The binder covers a mostly helical surface on a MarR family DNA-binding transcriptional regulator from Paenibacillaceae. A proline, two phenylalanines and several aliphatic side chains form a nonpolar patch there, bordered by charged residues and short loops. The binder is a nanobody of 116 residues. All structures and binding effects here are computed, and experiments would be needed to confirm them.

Target sequence: MKKPSIGKMLSYVHRINQKELAGILKPFDIGGGGHHSYLKAILSNPGLNQDQLTNEVKFDKATTTRCVKQLEEAGYVYRSVDARDRRSYLLYPTQKAKDFEPVLKRILDEFSLQMTNCLSESDKQQFADLLKKIYDSKQG

Starting nanobody: QLQLVESGGGLVQAGGSLRLSCTASGSISRAGWFRQGPGKEREFVAVIGSSADSTYYVDSVKGRFTISRDNAKNTLYLQMNSLKSEDTAVYYCAADSKGDKGTIYWGKGTRVTVSS

Backbone model:
């Protein structure tokens, strides 16, 4: 039996998970590719500008611009001109987004459980611990 | 302002079925059902997108509940089968208006009681 590299396995699992999550979020008009991460960041930190949001979510600037526009079109985000710098704007959640936040949390929590439902509880803990070691080594 | 009116709640024996309806006063975009059980916070149950093809259900109701819509009638449905006592709740309809993207509108609820 052949095993793909760890890198190939991570890439494949990520792509499958992103496809599945996009399908789950589609009825809420939230696109794939991490749009929910932007919405979560704006809910947690109302008043971020796009540069700050890009740094918070750690995607590129072009992705941030596109996702924010789509979230605004879906009614989750609005923007306001920054009084301190009129060439930029601040991003805020709408009341719809605030009402949706518990629903989003429930969906993401249920999705996380399903992603690892093939694992025993002890294997889940070991996987989480190992993944966190790698994750922490990249924070910086 | 969009108005939503639920109907179809009632008392039903465990294992039974009910069909809830929610009629909107105007065109709706995305819509869904929530419920609030005794002493609990309101929780999400099911959502349907603007098209009938796009749905999502919480795990606790998957396979038992079916959400659907009739856009010509501005009406949302929830077919509830194999009901359990833990499904006892006030069920609320929620929807987006096509004209007001930033607001979710809520019905006043319809009570469902599942007896053992």
């Amino acid at each position: 039996m052949k095993k793909p590299s760890i890198g190939k396995m991570l890439s494949y699992v990520h792509r499958i998970n992103q496809k599945e999550l996009a399908g789950i979020l589609k009825p809420f008009d939230i696109g794939g590719g991490g749009h929910h991460s932007y919405l979560k960041a704006i809910l947690s930190n109302p008043g971020l500008n796009q540069d700050q949001l890009t740094n918070e979510v750690k995607f590129d600037k072009a992705t941030t611009t596109r996702c924010v526009k789509q979230l605004e079109e879906a009614g989750y985000v609005y923007r306001s001109v920054d009084a301190r710098d009129r060439r930029s704007y601040l991003l805020y959640p709408t009341q719809k987004a605030k009402d949706f936040e518990p629903v989003l949390k429930r969906i993401l929590d249920e999705f996380s459980l399903q992603m690892t439902n093939c694992l025993s509880e002890s294997d889940k803990q070991q996987f989480a611990d190992l993944l966190k070691k790698i994750y922490d080594s990249k924070q910086g | 302002q969009l108005q939503l009116v639920e109907s179809g709640g009632g008392l039903v024996q465990a294992g039974g079925s009910l069909r809830l309806s929610c009629t909107a006063s105007g065109s709706i975009s995305r819509a869904g059902w929530f419920r609030q059980g005794p002493g609990k916070e309101r929780e999400f149950v099911a959502v349907i997108g603007s098209s009938a093809d796009s749905t999502y259900y919480v795990d606790s109701v998957k396979g038992r509940f079916t959400i659907s819509r009739d856009n010509a009638k501005n009406t949302l449905y929830l077919q509830m089968n194999s009901l359990k006592s833990e499904d006892t709740a006030v069920y609320y309809c929620a929807a987006d208006s096509k004209g007001d993207k930033g607001t979710i509108y809520w019905g006043k609820g319809t009570r469902v009681t599942v007896s053992s």

Numbering runs sequentially along each chain and follows no antibody scheme. Each round makes replacements in the incumbent, the best design so far, and is judged against it.

## Round 1

Is Y to F at position 56 predicted to strengthen or weaken binding? It is predicted to weaken it greatly. Just past the CDR2 loop, binder Y56 rests on target I24 and I107 and hydrogen-bonds to target E110. Phenylalanine keeps the ring but lacks the hydroxyl, and the variant cannot be placed reliably on the target. That suggests the hydroxyl helps anchor the starting design.

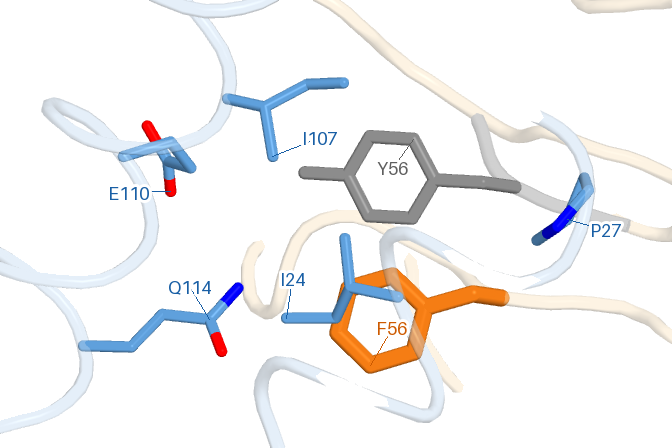
Y to F at position 56 near target I24, I107 and E110, with the old side chain gray, the new one orange and target residues blue. In every panel, a dashed line is a polar contact in that particular model; a bond that most other predictions lack is treated as absent in the text.

## Round 2

Does K to Y at position 101, with G to W at position 102, help, hurt or make no difference? It hurts predicted binding badly. In CDR3, binder K101 hydrogen-bonds to the backbone of target E73, while binder G102 pairs backbone to backbone with target K96. The variant has no dependable bound arrangement, perhaps because two large rings obstruct this close approach.

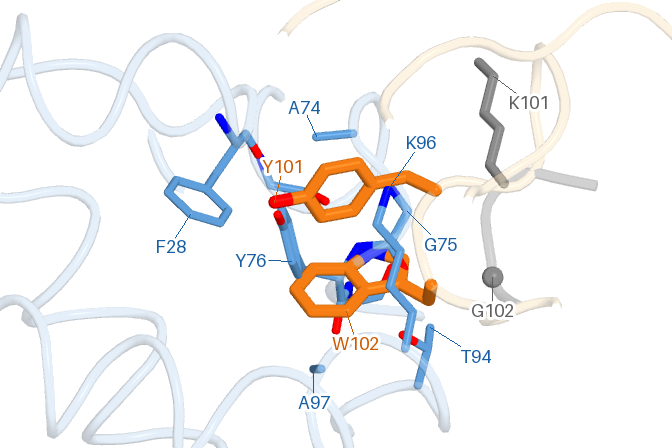
K to Y at position 101 and G to W at position 102, overlaid on the earlier pose near target A74, G75 and K96.

## Round 3

True or false: V to Y at position 47, with S to I at position 54, strengthens binding? False; modelled binding gets much weaker. From opposite sides of CDR2, both original residues touch target P27, and the valine also meets target F28. The variant's placement is uncertain; added bulk may crowd the proline.

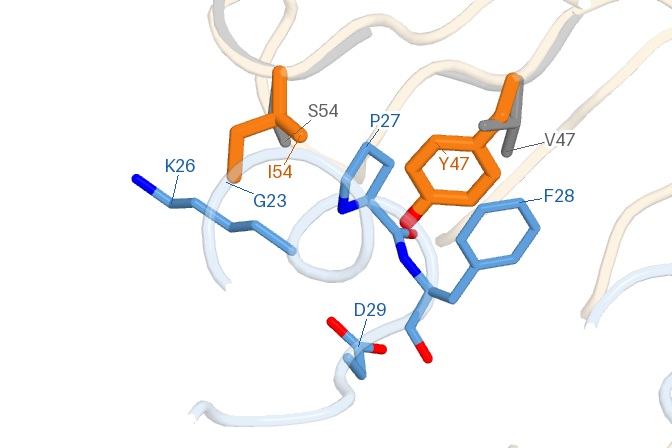
V to Y at position 47 and S to I at position 54, overlaid on the earlier pose near target P27 and F28.

## Round 4

Does Y to N at position 56, with G to A at position 102, impair binding? Yes, predicted binding is severely impaired. Asparagine removes the ring lying on target I24 and I107, while alanine adds a methyl where the binder's backbone meets target K96. No convincing complex emerges, and either replacement could be responsible.

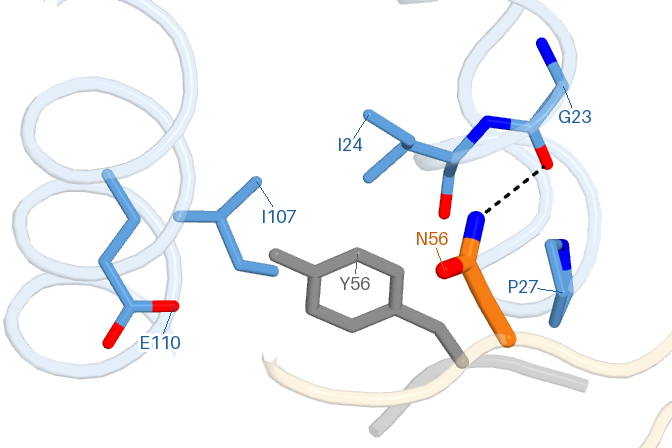
Y to N at position 56 near target I24, I107 and E110.

## Round 5

How is the bound state affected by R to F at position 30, G to L at position 49 and T to E at position 103? It is predicted to be destabilised. In CDR1, binder R30 forms a salt bridge with target D29 and hydrogen bonds with target Y76 and the F28 backbone, which phenylalanine cannot reproduce. Binder G49 and T103 only graze the target. With no trustworthy pose, the three effects cannot be separated.

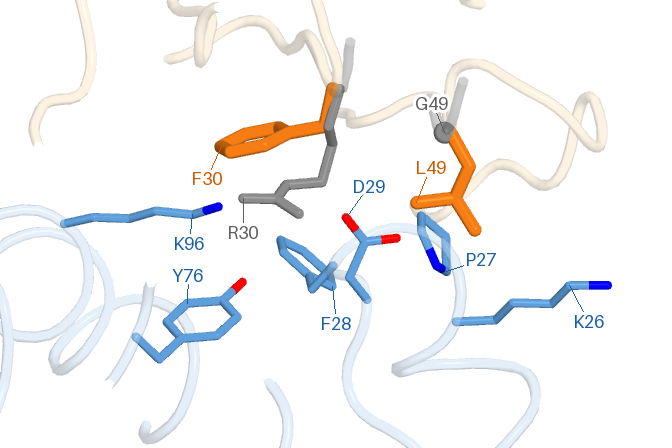
R to F at position 30 and G to L at position 49, overlaid on the earlier pose near target P27, D29 and Y76.

## Round 6

Is R to Q at position 30 expected to strengthen or weaken binding? It is expected to strengthen it, and the variant becomes the incumbent. Arginine holds a positive charge near the similarly charged target K96. Neutral glutamine hydrogen-bonds to that lysine, as well as to target D29, Y76 and the F28 backbone. Turning repulsion into a hydrogen bond plausibly outweighs the lost salt bridge.

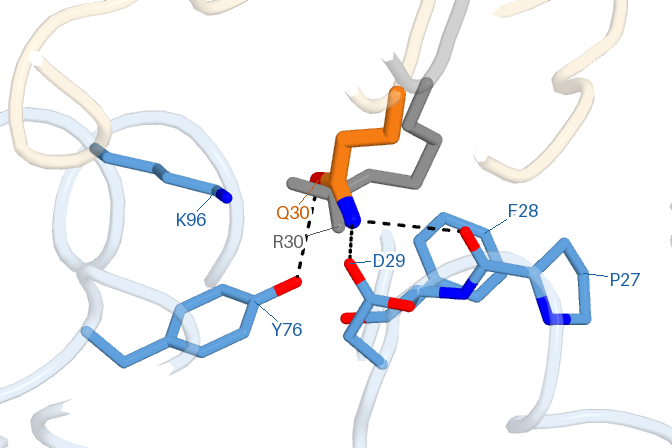
R to Q at position 30 near target F28, D29, Y76 and K96.

## Round 7

Is T to I at position 103 helpful, harmful or neutral? It is about neutral for predicted binding, so the incumbent stays. Both side chains merely brush target K96, which probably leaves the extra hydrocarbon little to rest against.

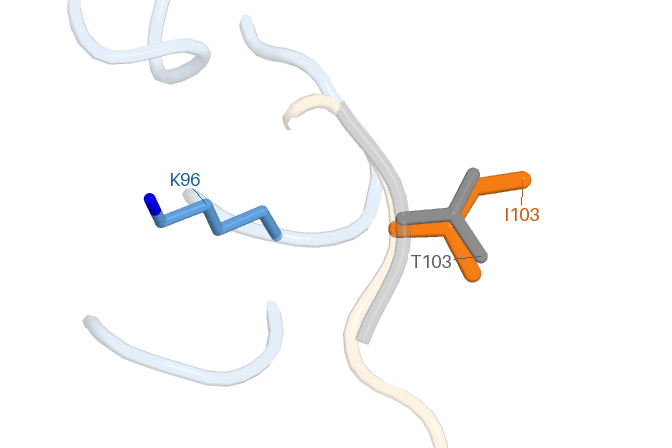
T to I at position 103 beside target K96.

## Round 8

True or false: T to Y at position 55, K to N at position 101 and G to Y at position 102 together strengthen binding? False; computed binding falls sharply. Binder position 55 loses its faint touch on target P27, and position 101 trades packing on target A74 for hydrogen bonds. Binder Y102 lies on target G75 but loses glycine's backbone pairing with target K96, and binder Q30 also releases that lysine. These losses may explain the decline.

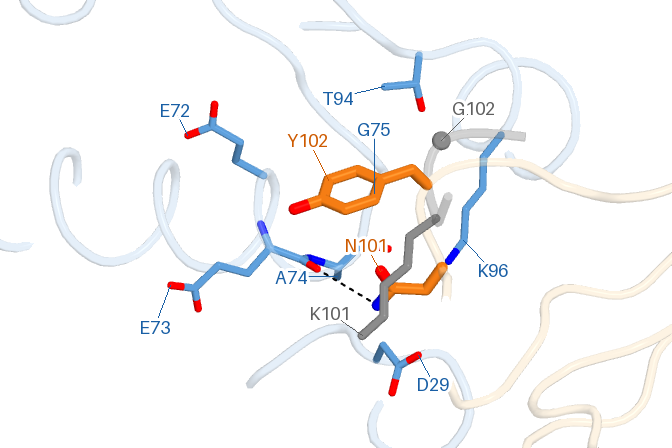
K to N at position 101 and G to Y at position 102 near target E73, G75 and K96.

## Round 9

Does S to G at position 29, with I to P at position 48, impair binding? Yes, modelled binding suffers greatly. Binder S29 and I48 scarcely reach target D29 and P27, so contacts do not explain why the variant lacks a settled pose. Proline restricts the backbone and might distort the start of CDR2.

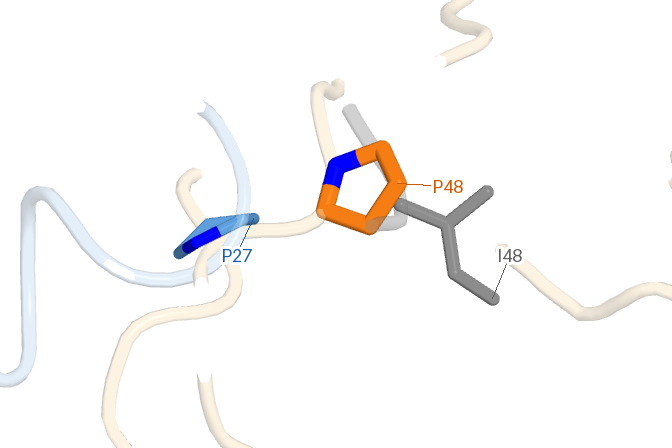
I to P at position 48, overlaid on the earlier pose beside target P27.

## Round 10

What happens to the bound state with A to G at position 52, T to I at position 103 and I to L at position 104? It is predicted to be stabilised, and all three replacements carry forward. Binder position 52 makes no lasting contact, and position 103 still only skims target K96. Binder L104 keeps isoleucine's contact with that lysine and adds target F100.

Elsewhere, binder F34 shifts from target V103 to F100, binder D96 packs against target K96, and binder G102 gains a backbone bond to target Q95. The binder gives up a hydrogen bond to target D29 and a salt bridge to target R106. No single replacement can claim the gain.

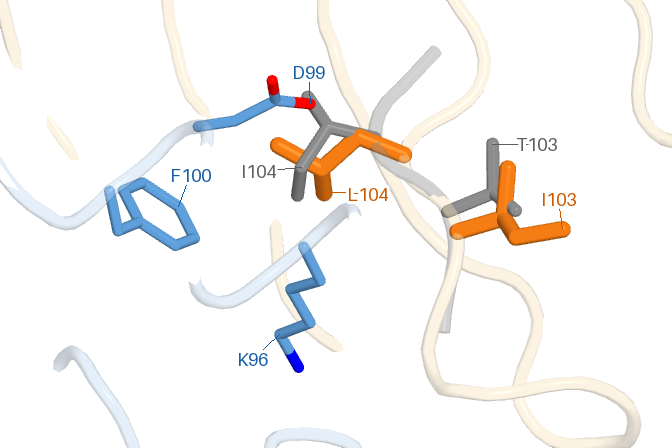
I to L at position 104 and T to I at position 103 near target K96, D99 and F100.

## Round 11

Do S to G at position 29, D to G at position 96 and K to N at position 101 strengthen or weaken binding? They are predicted to weaken it greatly, leaving no reliable pose. In the incumbent, binder S29 grazes target D29, binder K101 touches target A74, and binder D96 forms a salt bridge with target K96. Removing that acid is a plausible cause, though it is not tested alone.

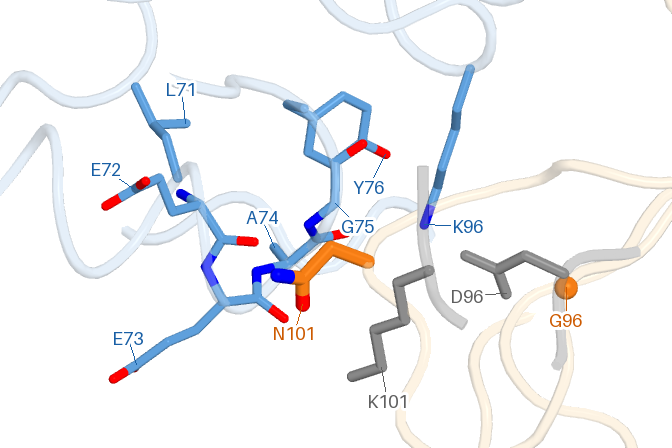
K to N at position 101 and D to G at position 96, overlaid on the earlier pose near target A74 and K96.

## Round 12

Does S to G at position 29, with L to I at position 104, help or hurt? Neither; predicted binding stays about level, and the incumbent remains. Glycine loses a faint contact with target D29, and isoleucine loses target F100, but the binder recovers contacts with target V103 and R106, possibly in compensation. Since binder G29 is tolerated here, its companions in rounds 9 and 11 look the likelier causes of those declines.

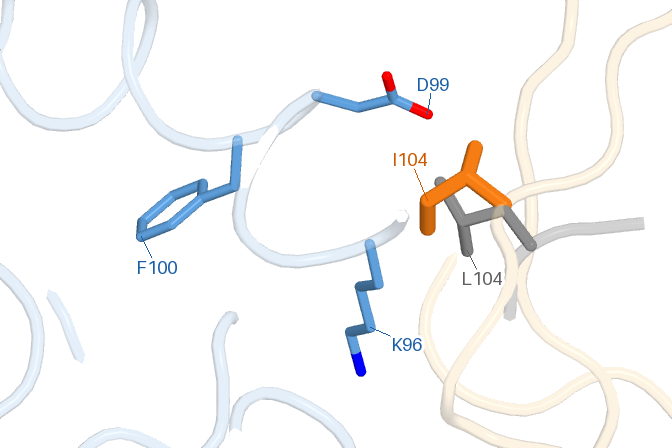
L to I at position 104 near target K96, D99 and F100.

## Round 13

True or false: Q to I at position 30, with G to A at position 102, strengthens binding? False; computed binding gets weaker. Binder I30 lies against target F28 and D29 but cannot supply glutamine's hydrogen bond to the target P27 backbone. Binder A102 loses the backbone bonds to target Q95 and K96, while binder F44 and V47 shift their packing. Either loss of hydrogen bonding could matter.

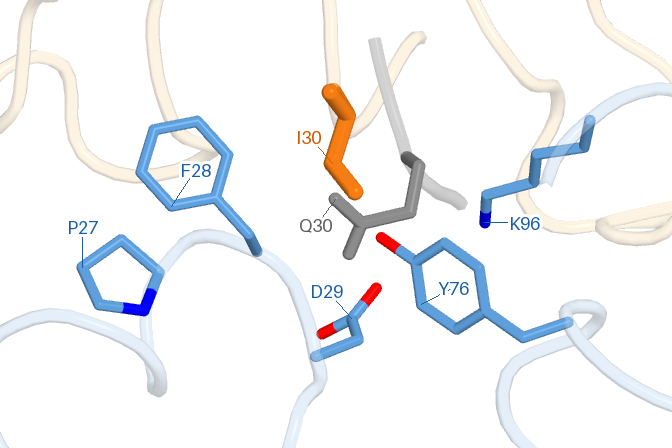
Q to I at position 30 near target P27, F28 and D29.

## Round 14

Does Q to E at position 30, with T to I at position 55, impair binding? Yes, expected binding drops steeply, and no credible pose remains. Binder T55 hardly touches target P27, whereas binder Q30 donates a hydrogen bond to that residue's backbone. Glutamate cannot donate it and may be repelled by target D29, although the other replacement could contribute.

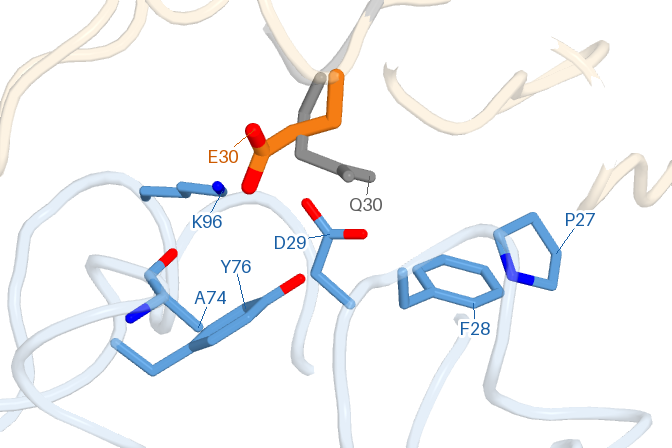
Q to E at position 30, overlaid on the earlier pose near target P27, D29 and K96.

## Round 15

How would you characterise the impact of V to E at position 47 and T to V at position 55? The bound state is predicted to be strongly destabilised, with its geometry unresolved. Binder V47 sits on nonpolar target P27 and F28, where burying a charge would probably be costly. Binder T55 is peripheral, but its share is unknown.

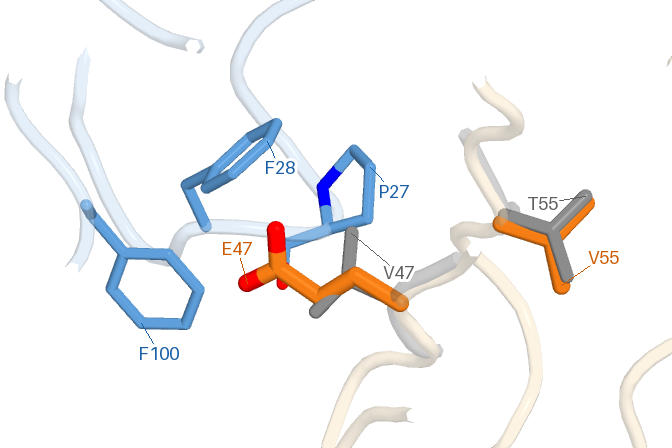
V to E at position 47 and T to V at position 55, overlaid on the earlier pose near target P27, F28 and F100.

## Round 16

Is Q to D at position 30 predicted to strengthen or weaken binding? It is predicted to weaken it drastically. This replacement alone leaves the nanobody without a dependable placement. Aspartate is shorter than glutamine, cannot donate to the target P27 backbone and brings negative charge near target D29, all of which may contribute.

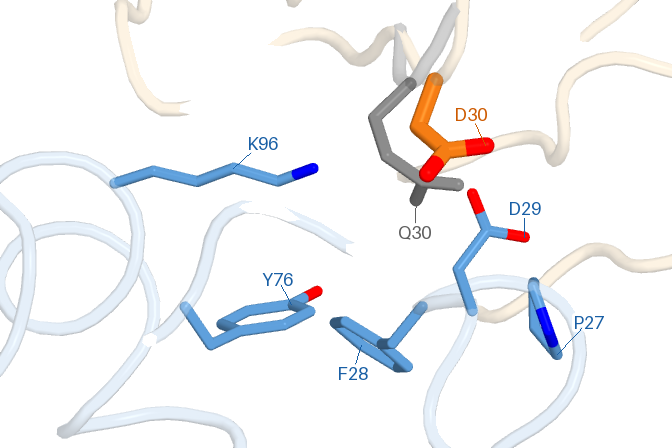
Q to D at position 30, overlaid on the earlier pose near target P27, F28 and D29.

## Round 17

How would you rate K to P at position 98 with D to N at position 100? The pair helps predicted binding and joins the incumbent. Neither CDR3 position holds a steady contact before or after, though binder V47 now reaches target F100. Direct contacts do not explain the gain; a change in loop shape or stiffness might.

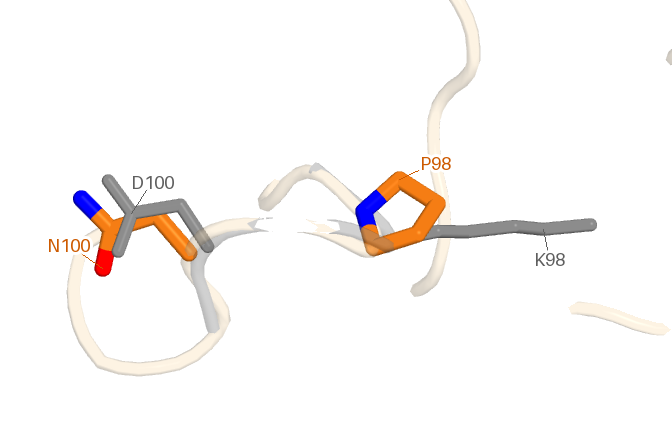
K to P at position 98 and D to N at position 100, with no target residue close enough to draw.

## Round 18

True or false: V to I at position 47, with I to E at position 103, strengthens binding? False; modelled binding is far weaker. Binder I47 keeps target F28 and F100 but exchanges P27 for V103, and binder Q30 loses hydrogen bonds to target P27, F28 and K96. Binder position 103 still barely meets the target. The larger side chain at 47 may displace the nanobody, but the glutamate cannot be ruled out.

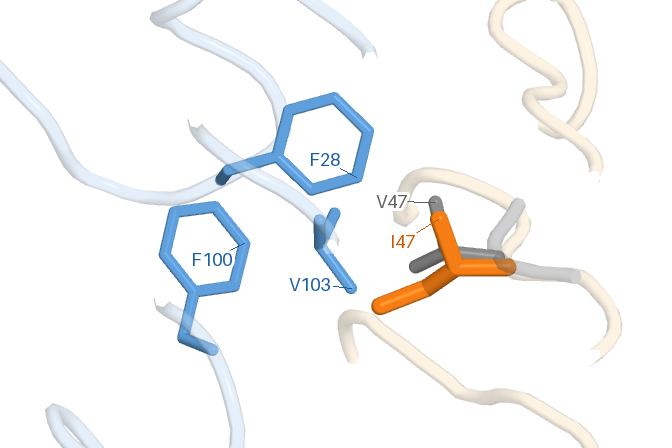
V to I at position 47 near target F28, F100 and V103, with the old binder overlaid on the new pose.

## What the target favors

The best design is the incumbent from round 17, with a confidently modelled interface and far better predicted binding than the start. It carries R to Q at position 30, A to G at position 52, K to P at position 98, D to N at position 100, T to I at position 103 and I to L at position 104.

Final nanobody: QLQLVESGGGLVQAGGSLRLSCTASGSISQAGWFRQGPGKEREFVAVIGSSGDSTYYVDSVKGRFTISRDNAKNTLYLQMNSLKSEDTAVYYCAADSPGNKGILYWGKGTRVTVSS

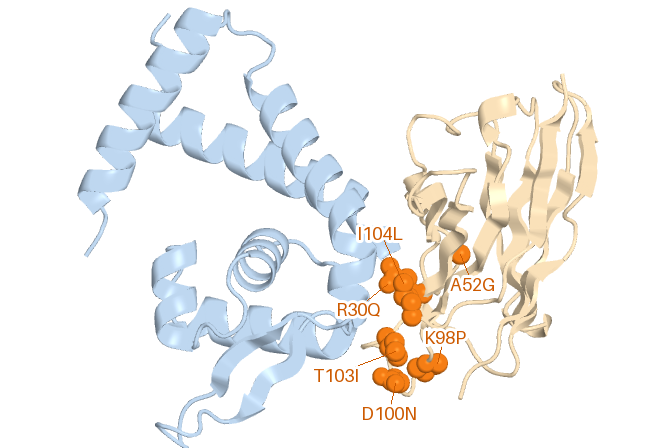
The whole final complex, with the target pale blue, the binder pale orange and side chains that differ from the start as orange spheres.

The predictions favor a nonpolar core: binder F34, F44, V47, Y56 and L104 together cover target I24, P27, F28, F100, V103 and I107. Binder position 47 appears to suit compact valine, while 104 seems to accept leucine or isoleucine. Tyrosine is preferred to phenylalanine at 56 in the starting design, although its bond to target E110 is absent from the final complex.

Around target K96, the predictions favor neutral, hydrogen-bonding glutamine at binder position 30, the only improvement traced to a single replacement. They also support keeping binder D96 for its salt bridge and G102 for backbone pairing. They disfavor an acid at 30 and, on the less certain evidence of combined replacements, nonpolar residues at 30, bulk or charge at 47, proline at 48 and anything larger than glycine at 102.